The target is an XkdN-like protein from Bacillales: MSKRLTVTDLLKEKEKYVMKDNVTEELYIERLDATITIQKPSRSLVLEAHGIEEEGGSDIFLIYNSVTEPNLKDAELQKAFDCKEPTDIVEKVFSPGEIVTIAQYGLSLAGYSDSVKRVKDLKN

The starting binder is a 115-residue nanobody: EVQLVESGGGLVQAGESLRLSCAASGSVDNIKMSGWYRQPPGKQREGVAAITFIDLELYAESVKGRFAISKANAKNTVYLQMNSLRPEDTAVYYCKVQIGSKQYWGQGTQVTVSS

This is the structural model for those sequences.
Amino acid sequence: MSKRLTVTDLLKEKEKYVMKDNVTEELYIERLDATITIQKPSRSLVLEAHGIEEEGGSDIFLIYNSVTEPNLKDAELQKAFDCKEPTDIVEKVFSPGEIVTIAQYGLSLAGYSDSVKRVKDLKN
Amino acid sequence: EVQLVESGGGLVQAGESLRLSCAASGSVDNIKMSGWYRQPPGKQREGVAAITFIDLELYAESVKGRFAISKANAKNTVYLQMNSLRPEDTAVYYCKVQIGSKQYWGQGTQVTVSS
């Protein structure tokens, strides 16, 4: 059962209902004892990533373009890890298992704020 | 091993519809993402539509509102309903399925839309 969104709801909890310009999520990486931040990938980014033919390339591309902290595009970082291609950084920082999991959270985050349904289309 | 079998392609007139199917067989547990890609004559392959394990549907701008992707999990099959077809939709259409980190491509099915 859903409630009707009211003017009172909006006034009472303004911060909860204000649309965010940039949807992000923090992920804890146990091996690194640190968090990373991913930004909601666009639908076009996800579709482009899925089209990459190299094994594992979809996940690597998605992560490279979705992680905002740490800045994987930082030139000093790229040089320090001896990256030949910009996306090399992903496999140099994250383990194979971490890459799969981060990419899965990215795919889940891509669906954030897309759940608008007509009430008559809801299932009981 | 995973095998993908595409079907449903063909020759149609502009404005007509086609429904593509891609049946996956073999070790097909835990499909992460399924999608359709196309290669128009003389052009690079481009994404058309995809559906994720959480049923998020993704579409190229050129097909939004005309194409609909869906899946039948019990049959491990993904579908592409292609309505209001245009000559520029002419291409070889490829199914792609991602399971874990592995990616599988179909052999392609030709769609030709004449004016």

The site is mostly helical and includes target Arg43, Val46, Leu47, His50, Asp59, Gln104 and Leu107, with neighboring loops. Numbering is sequential along each chain and follows no antibody scheme. All structures and outcomes here are computed, and none has been measured.

## Variant 1

What do Lys32Gly in the binder's CDR1 loop and Leu56Lys in its CDR2 do together? The starting design cannot be placed reliably on the target, so its contacts are unknown. Predicted binding is reduced, and the variant's placement is also uncertain.

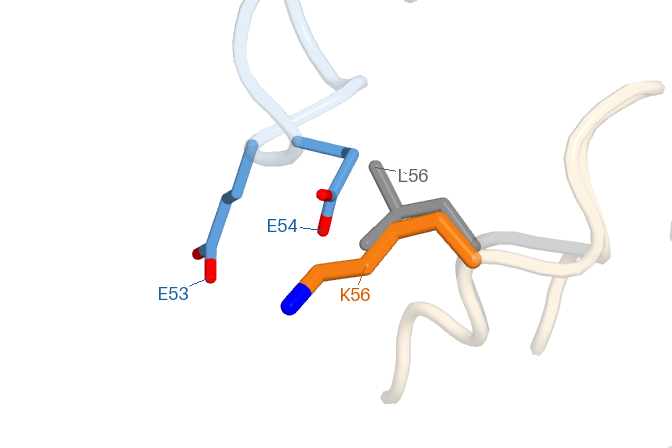
Leu56Lys near target Glu53 and Glu54, with the old binder overlaid on the new pose (old side chain gray, new orange, target blue). In every panel, a dashed line is a polar contact in that particular model; the text goes by what most predictions agree on, which may be fewer bonds.

## Variant 2

What about Leu56Gln alone? This variant is inferior to the start by the score. Position 56 may prefer a nonpolar side chain, though there is no dependable pose to confirm it.

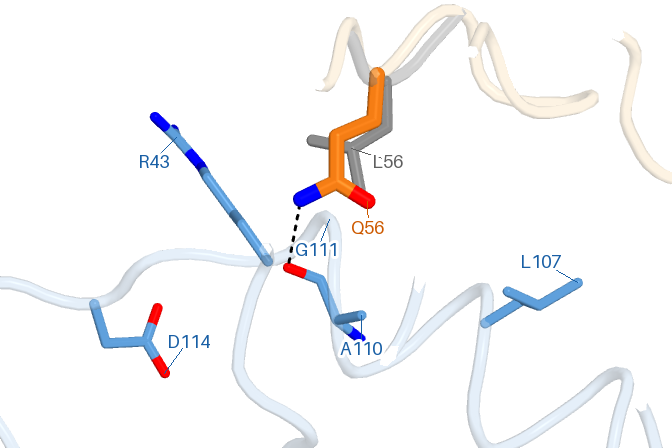
Leu56Gln with target Arg43, Ala110 and Gly111.

## Variant 3

How do two aromatic changes, Gly35Trp in CDR1 and Leu56Phe, fare? They are expected to hurt. Added bulk may be responsible, but the binder's placement stays unresolved.

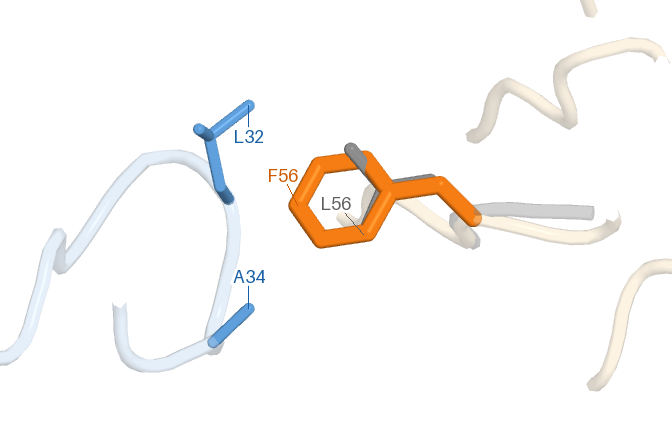
Leu56Phe near target Leu32 and Ala34, the old binder overlaid on the new pose.

## Variant 4

What follows from Met33Gly in CDR1 with Ile54Phe in CDR2? The pair is predicted to diminish binding. One side chain vanishes and another grows, and no trustworthy contacts show which matters.

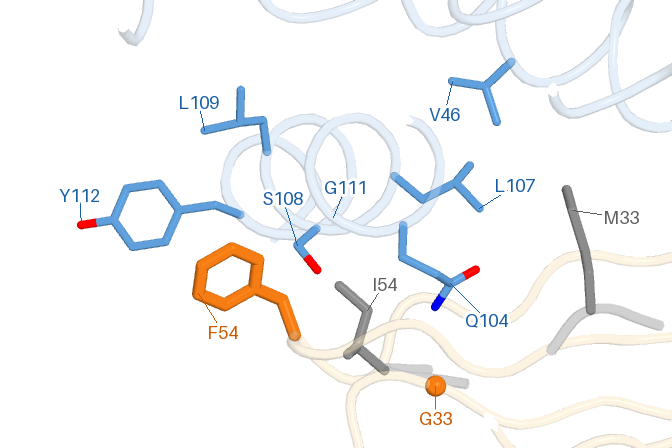
Met33Gly and Ile54Phe with target Val46, Leu107 and Ser108.

## Variant 5

How does Gly35Ala combine with Leu58Pro in CDR2? The combination is predicted to be damaging. Both changes restrict the backbone, a possible cause that the unsettled pose cannot confirm.

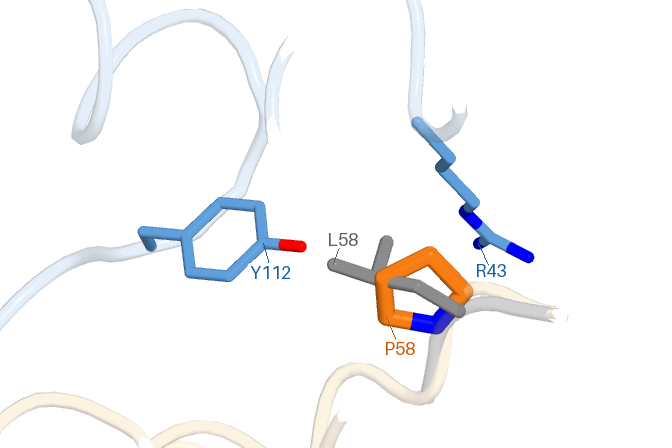
Leu58Pro near target Arg43 and Tyr112, the old binder overlaid on the new pose.

## Variant 6

Does Met33Leu make a difference? Predicted binding is essentially unchanged, so the start remains the running best. The binder can now be placed, with its Leu33 against target His50, and the two similarly sized nonpolar side chains seem interchangeable.

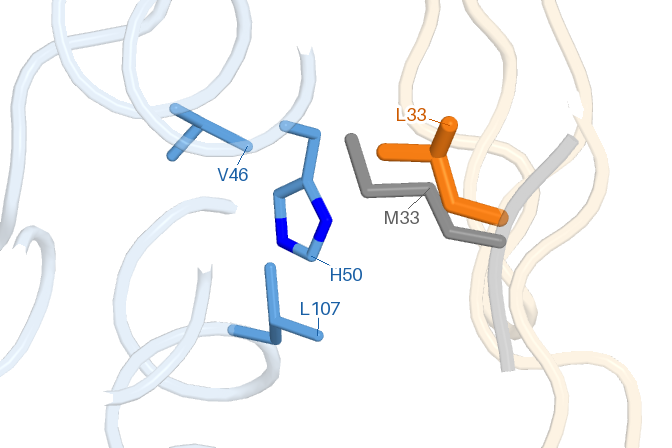
Met33Leu with target Val46, His50 and Leu107.

## Variant 7

What does Leu58Tyr do by itself? It is expected to hurt. The pose remains doubtful, but the ring may be too large for this position.

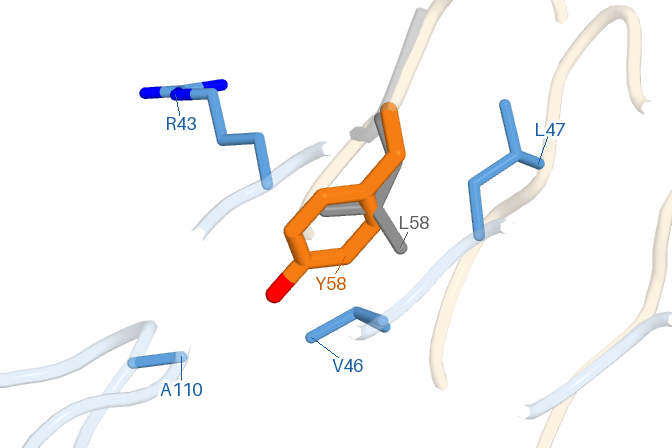
Leu58Tyr with target Arg43, Val46 and Leu47.

## Variant 8

What about two polar changes, Gly35Arg and Ile54Ser? By the score, the result is inferior to the start. No reliable contacts emerge to explain why.

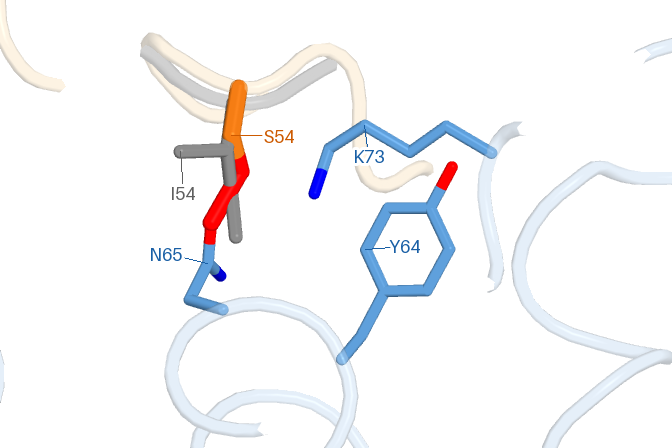
Ile54Ser near target Tyr64, Asn65 and Lys73, the old binder overlaid on the new pose.

## Variant 9

How does CDR3 respond to a larger side chain, Gln103Trp? Predicted binding is reduced. The binder still finds no definite pose, and tryptophan's bulk is only a possible cause.

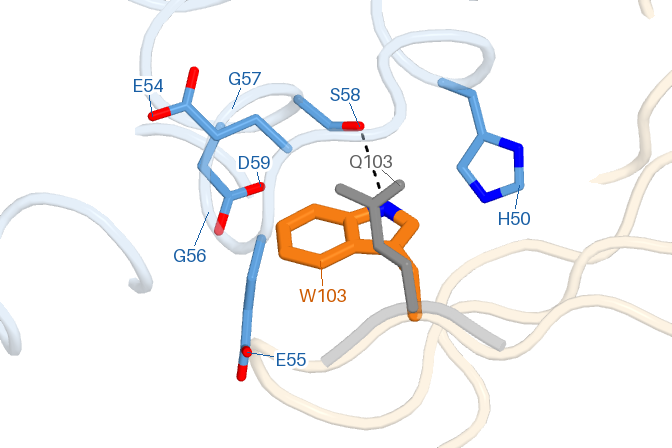
Gln103Trp with target His50, Glu55 and Ser58.

## Variant 10

How does it respond to a smaller one, Gln103Ser? Predicted binding is improved, and this becomes the running best. The binder now has a defined pose, although its Ser103 makes no lasting contact with the target. Given the tryptophan result, a small residue may leave the loop room to settle.

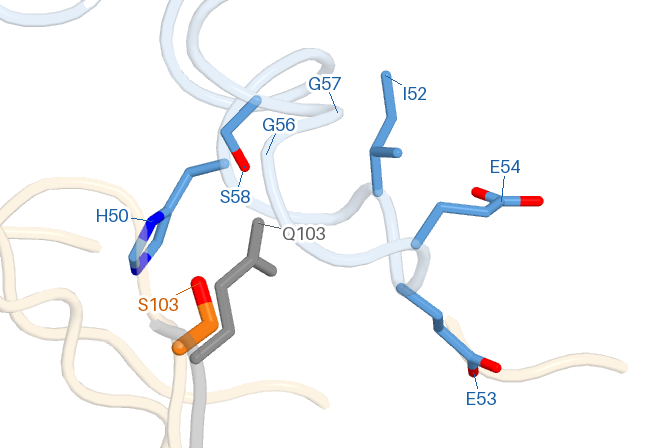
Gln103Ser with target His50, Glu53 and Ser58.

## Variant 11

With Ser103 carried forward, what do Leu56Gly and Leu58Gln do? Binder Leu56 rests on target Arg43, Ala110 and Gly111, and Leu58 on target Arg43, Val46 and Leu47. The pair is predicted to be severely damaging. The pose becomes uncertain, plausibly because both changes remove nonpolar packing.

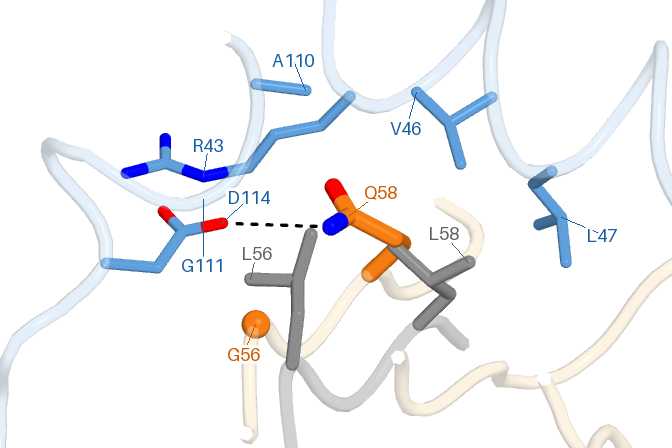
Leu56Gly and Leu58Gln with target Arg43, Val46, Leu47 and Ala110.

## Variant 12

What happens with Lys32Phe and, in CDR3, Lys96His? Binder Lys32 forms a salt bridge with target Asp59 and lies against Gln104 and Leu107. Binder Lys96 leans on target His50 and hydrogen-bonds to Ser58 and the backbones of His50 and Ile52. Predicted binding is sharply reduced. No clear pose survives, perhaps because neither ring can replace lysine's long reach and charged tip.

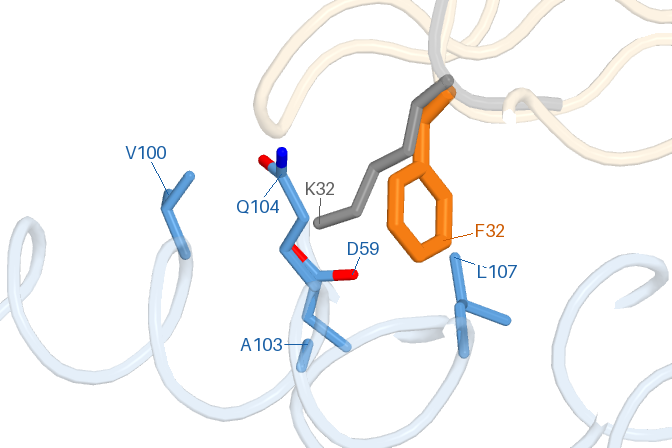
Lys32Phe near target Asp59, Gln104 and Leu107, the variant overlaid on the earlier pose.

## Variant 13

How do Glu57Ser and Leu58Tyr fare in CDR2? Binder Glu57 hydrogen-bonds through its backbone to target Arg43, while Leu58 covers target Arg43, Val46 and Leu47. The changes are predicted to diminish binding. Placement becomes unreliable, and tyrosine, already unfavorable alone, may be enough to explain it.

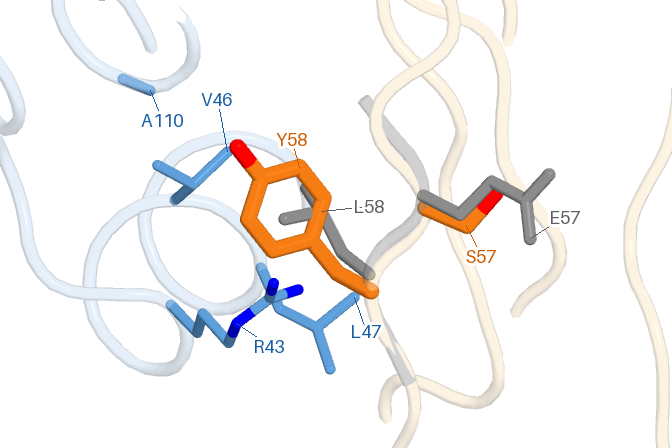
Glu57Ser and Leu58Tyr with target Arg43, Val46 and Leu47.

## Variant 14

What comes of Ser34Ile in CDR1 with Phe53Asn in CDR2? Binder Ser34 grazes target His50, and Phe53 sits against target Gln104 and Leu107. The variant is inferior by the score. Ile34 still only brushes the histidine, and Asn53 scarcely reaches the ring's former partners. Binder Lys32 loses its packing against target Gln104, though binder Trp105 gains contact with target Glu53. Lost aromatic packing is a plausible cause, but the changes are not separated.

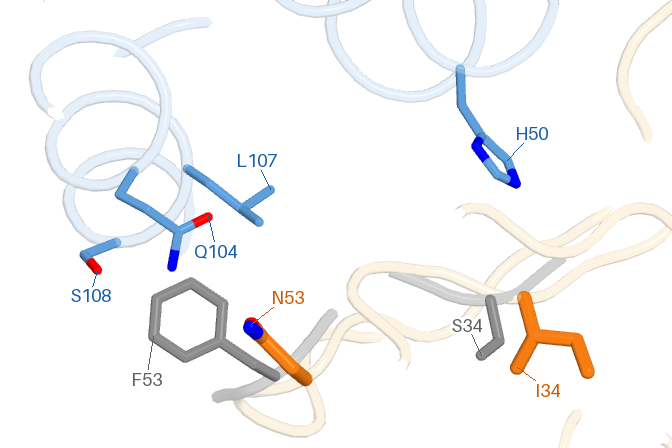
Ser34Ile and Phe53Asn with target His50, Gln104 and Leu107.

## Variant 15

Does shifting a methyl branch, Leu58Ile, matter? The leucine touches target Arg43, Val46 and Leu47. The change is predicted to be advantageous and joins Ser103 in the running best. Isoleucine keeps the same partners, while binder Lys96 adds a backbone hydrogen bond to target His50 and binder Trp105 meets target Gly51. The new shape may seat the whole binder more snugly.

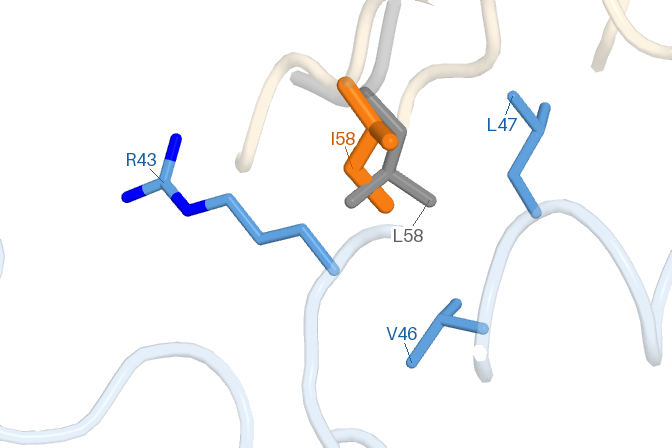
Leu58Ile with target Arg43, Val46 and Leu47.

## Variant 16

What do Leu56Ile and Ile58Met do together? Binder Leu56 now lies on target Ala110 and Gly111, and Ile58 on target Arg43, Val46 and Leu47. The pair is expected to hurt. Ile56 trades target Ala110 for Arg43, and Met58 loses target Leu47. Both remain nonpolar, which suggests that shape matters too.

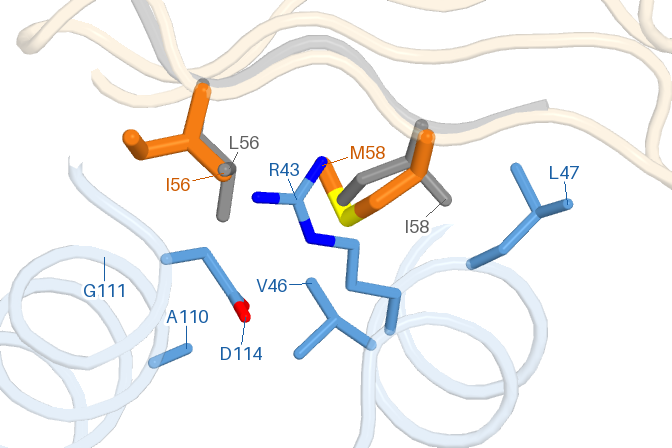
Leu56Ile and Ile58Met with target Arg43, Leu47, Ala110 and Gly111.

## Variant 17

What if Leu56Ile accompanies Ser34Tyr? Binder Ser34 just reaches target His50, and Leu56 contacts target Ala110 and Gly111. This variant is far inferior by the score. It has no dependable pose. Tyrosine may crowd the histidine, though Ile56 could share the blame.

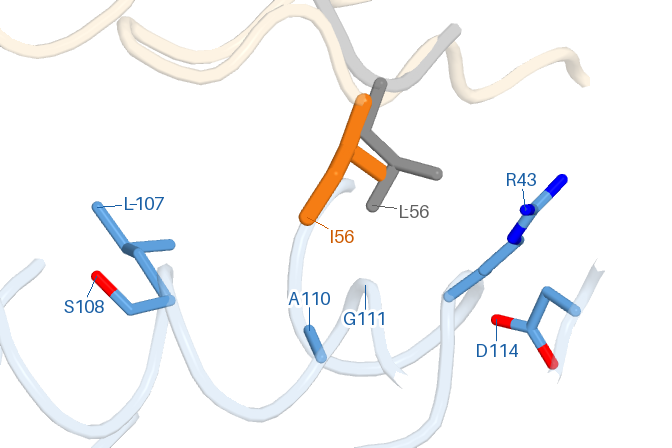
Leu56Ile with target Arg43, Ala110 and Gly111.

## Variant 18

How do Lys32Arg and Met33Leu fare in CDR1? Binder Lys32 pairs with target Asp59 and touches Gln104 and Leu107, while Met33 lies against target Val46 and His50. The changes are predicted to boost binding greatly, and both enter the running best.

Arg32 keeps the salt bridge and its packing against target Gln104, to which it adds a hydrogen bond. Leu33 touches only target His50. Binder Tyr37 gains a hydrogen bond to that histidine's backbone, and binder Phe53 reaches target Ser108. Binder Lys96 gains a hydrogen bond to target His50, but gives up packing and a backbone bond there, along with its bond to target Ile52. Arginine's broad charged tip probably serves aspartate and glutamine at once. Met33Leu alone is neutral in the starting design, which points toward arginine, but the two may cooperate here.

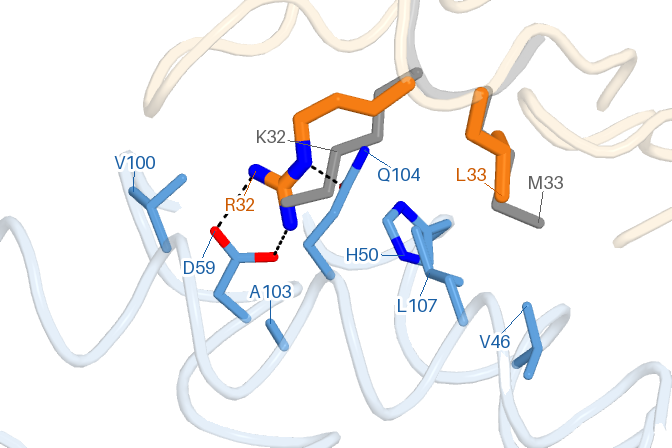
Lys32Arg and Met33Leu with target His50, Asp59 and Gln104.

## Variant 19

What does Leu56Tyr do? The leucine rests against target Ala110 and Gly111. Predicted binding is greatly reduced. Tyrosine keeps those partners, hydrogen-bonds to target Arg43 and Asp114, and packs against the latter. Yet the recent gains at binder Tyr37, Phe53 and Lys96 disappear, while Lys96 recovers some earlier contacts. The larger ring may shift the binder, so that its local bonds come at a cost elsewhere.

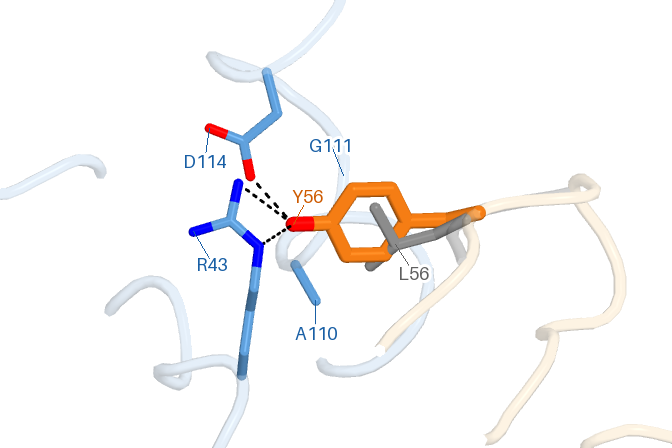
Leu56Tyr with target Arg43, Ala110, Gly111 and Asp114.

## What does this target want from a binder?

The best design, far superior to the start by the score, carries Lys32Arg, Met33Leu, Leu58Ile and Gln103Ser: EVQLVESGGGLVQAGESLRLSCAASGSVDNIRLSGWYRQPPGKQREGVAAITFIDLEIYAESVKGRFAISKANAKNTVYLQMNSLRPEDTAVYYCKVQIGSKSYWGQGTQVTVSS

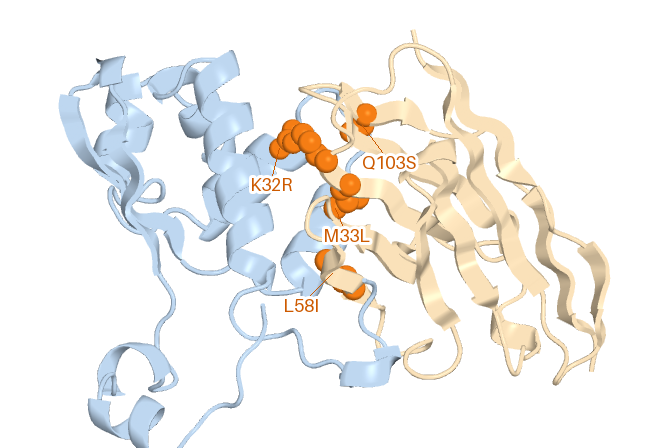
The final complex, with the target pale blue, the binder pale orange and the changed side chains as orange spheres.

Its interface is modelled with confidence. The predictions favor arginine at binder position 32, facing target Asp59 and Gln104, with Leu33, Lys96 and Gln98 gathered around target His50. In CDR2 they favor well-fitted nonpolar side chains: Phe53 on target Gln104, Leu107 and Ser108, Leu56 on target Ala110 and Gly111, and Ile58 on target Arg43, Val46 and Leu47. A small residue suits binder position 103.

The binder's framework also makes contacts, though no variant tests them. Tyr37 hydrogen-bonds to the target backbone around His50, Arg45 forms a salt bridge with target Glu53, and Trp105 lies against target Gly51 and Glu53.

The predictions disfavor aromatic rings at binder positions 56, 58 and 103, and glutamine at 56. Less directly, paired changes argue against enlarging positions 34 and 35, shrinking Phe53, or giving up the positive charges at 32 and 96.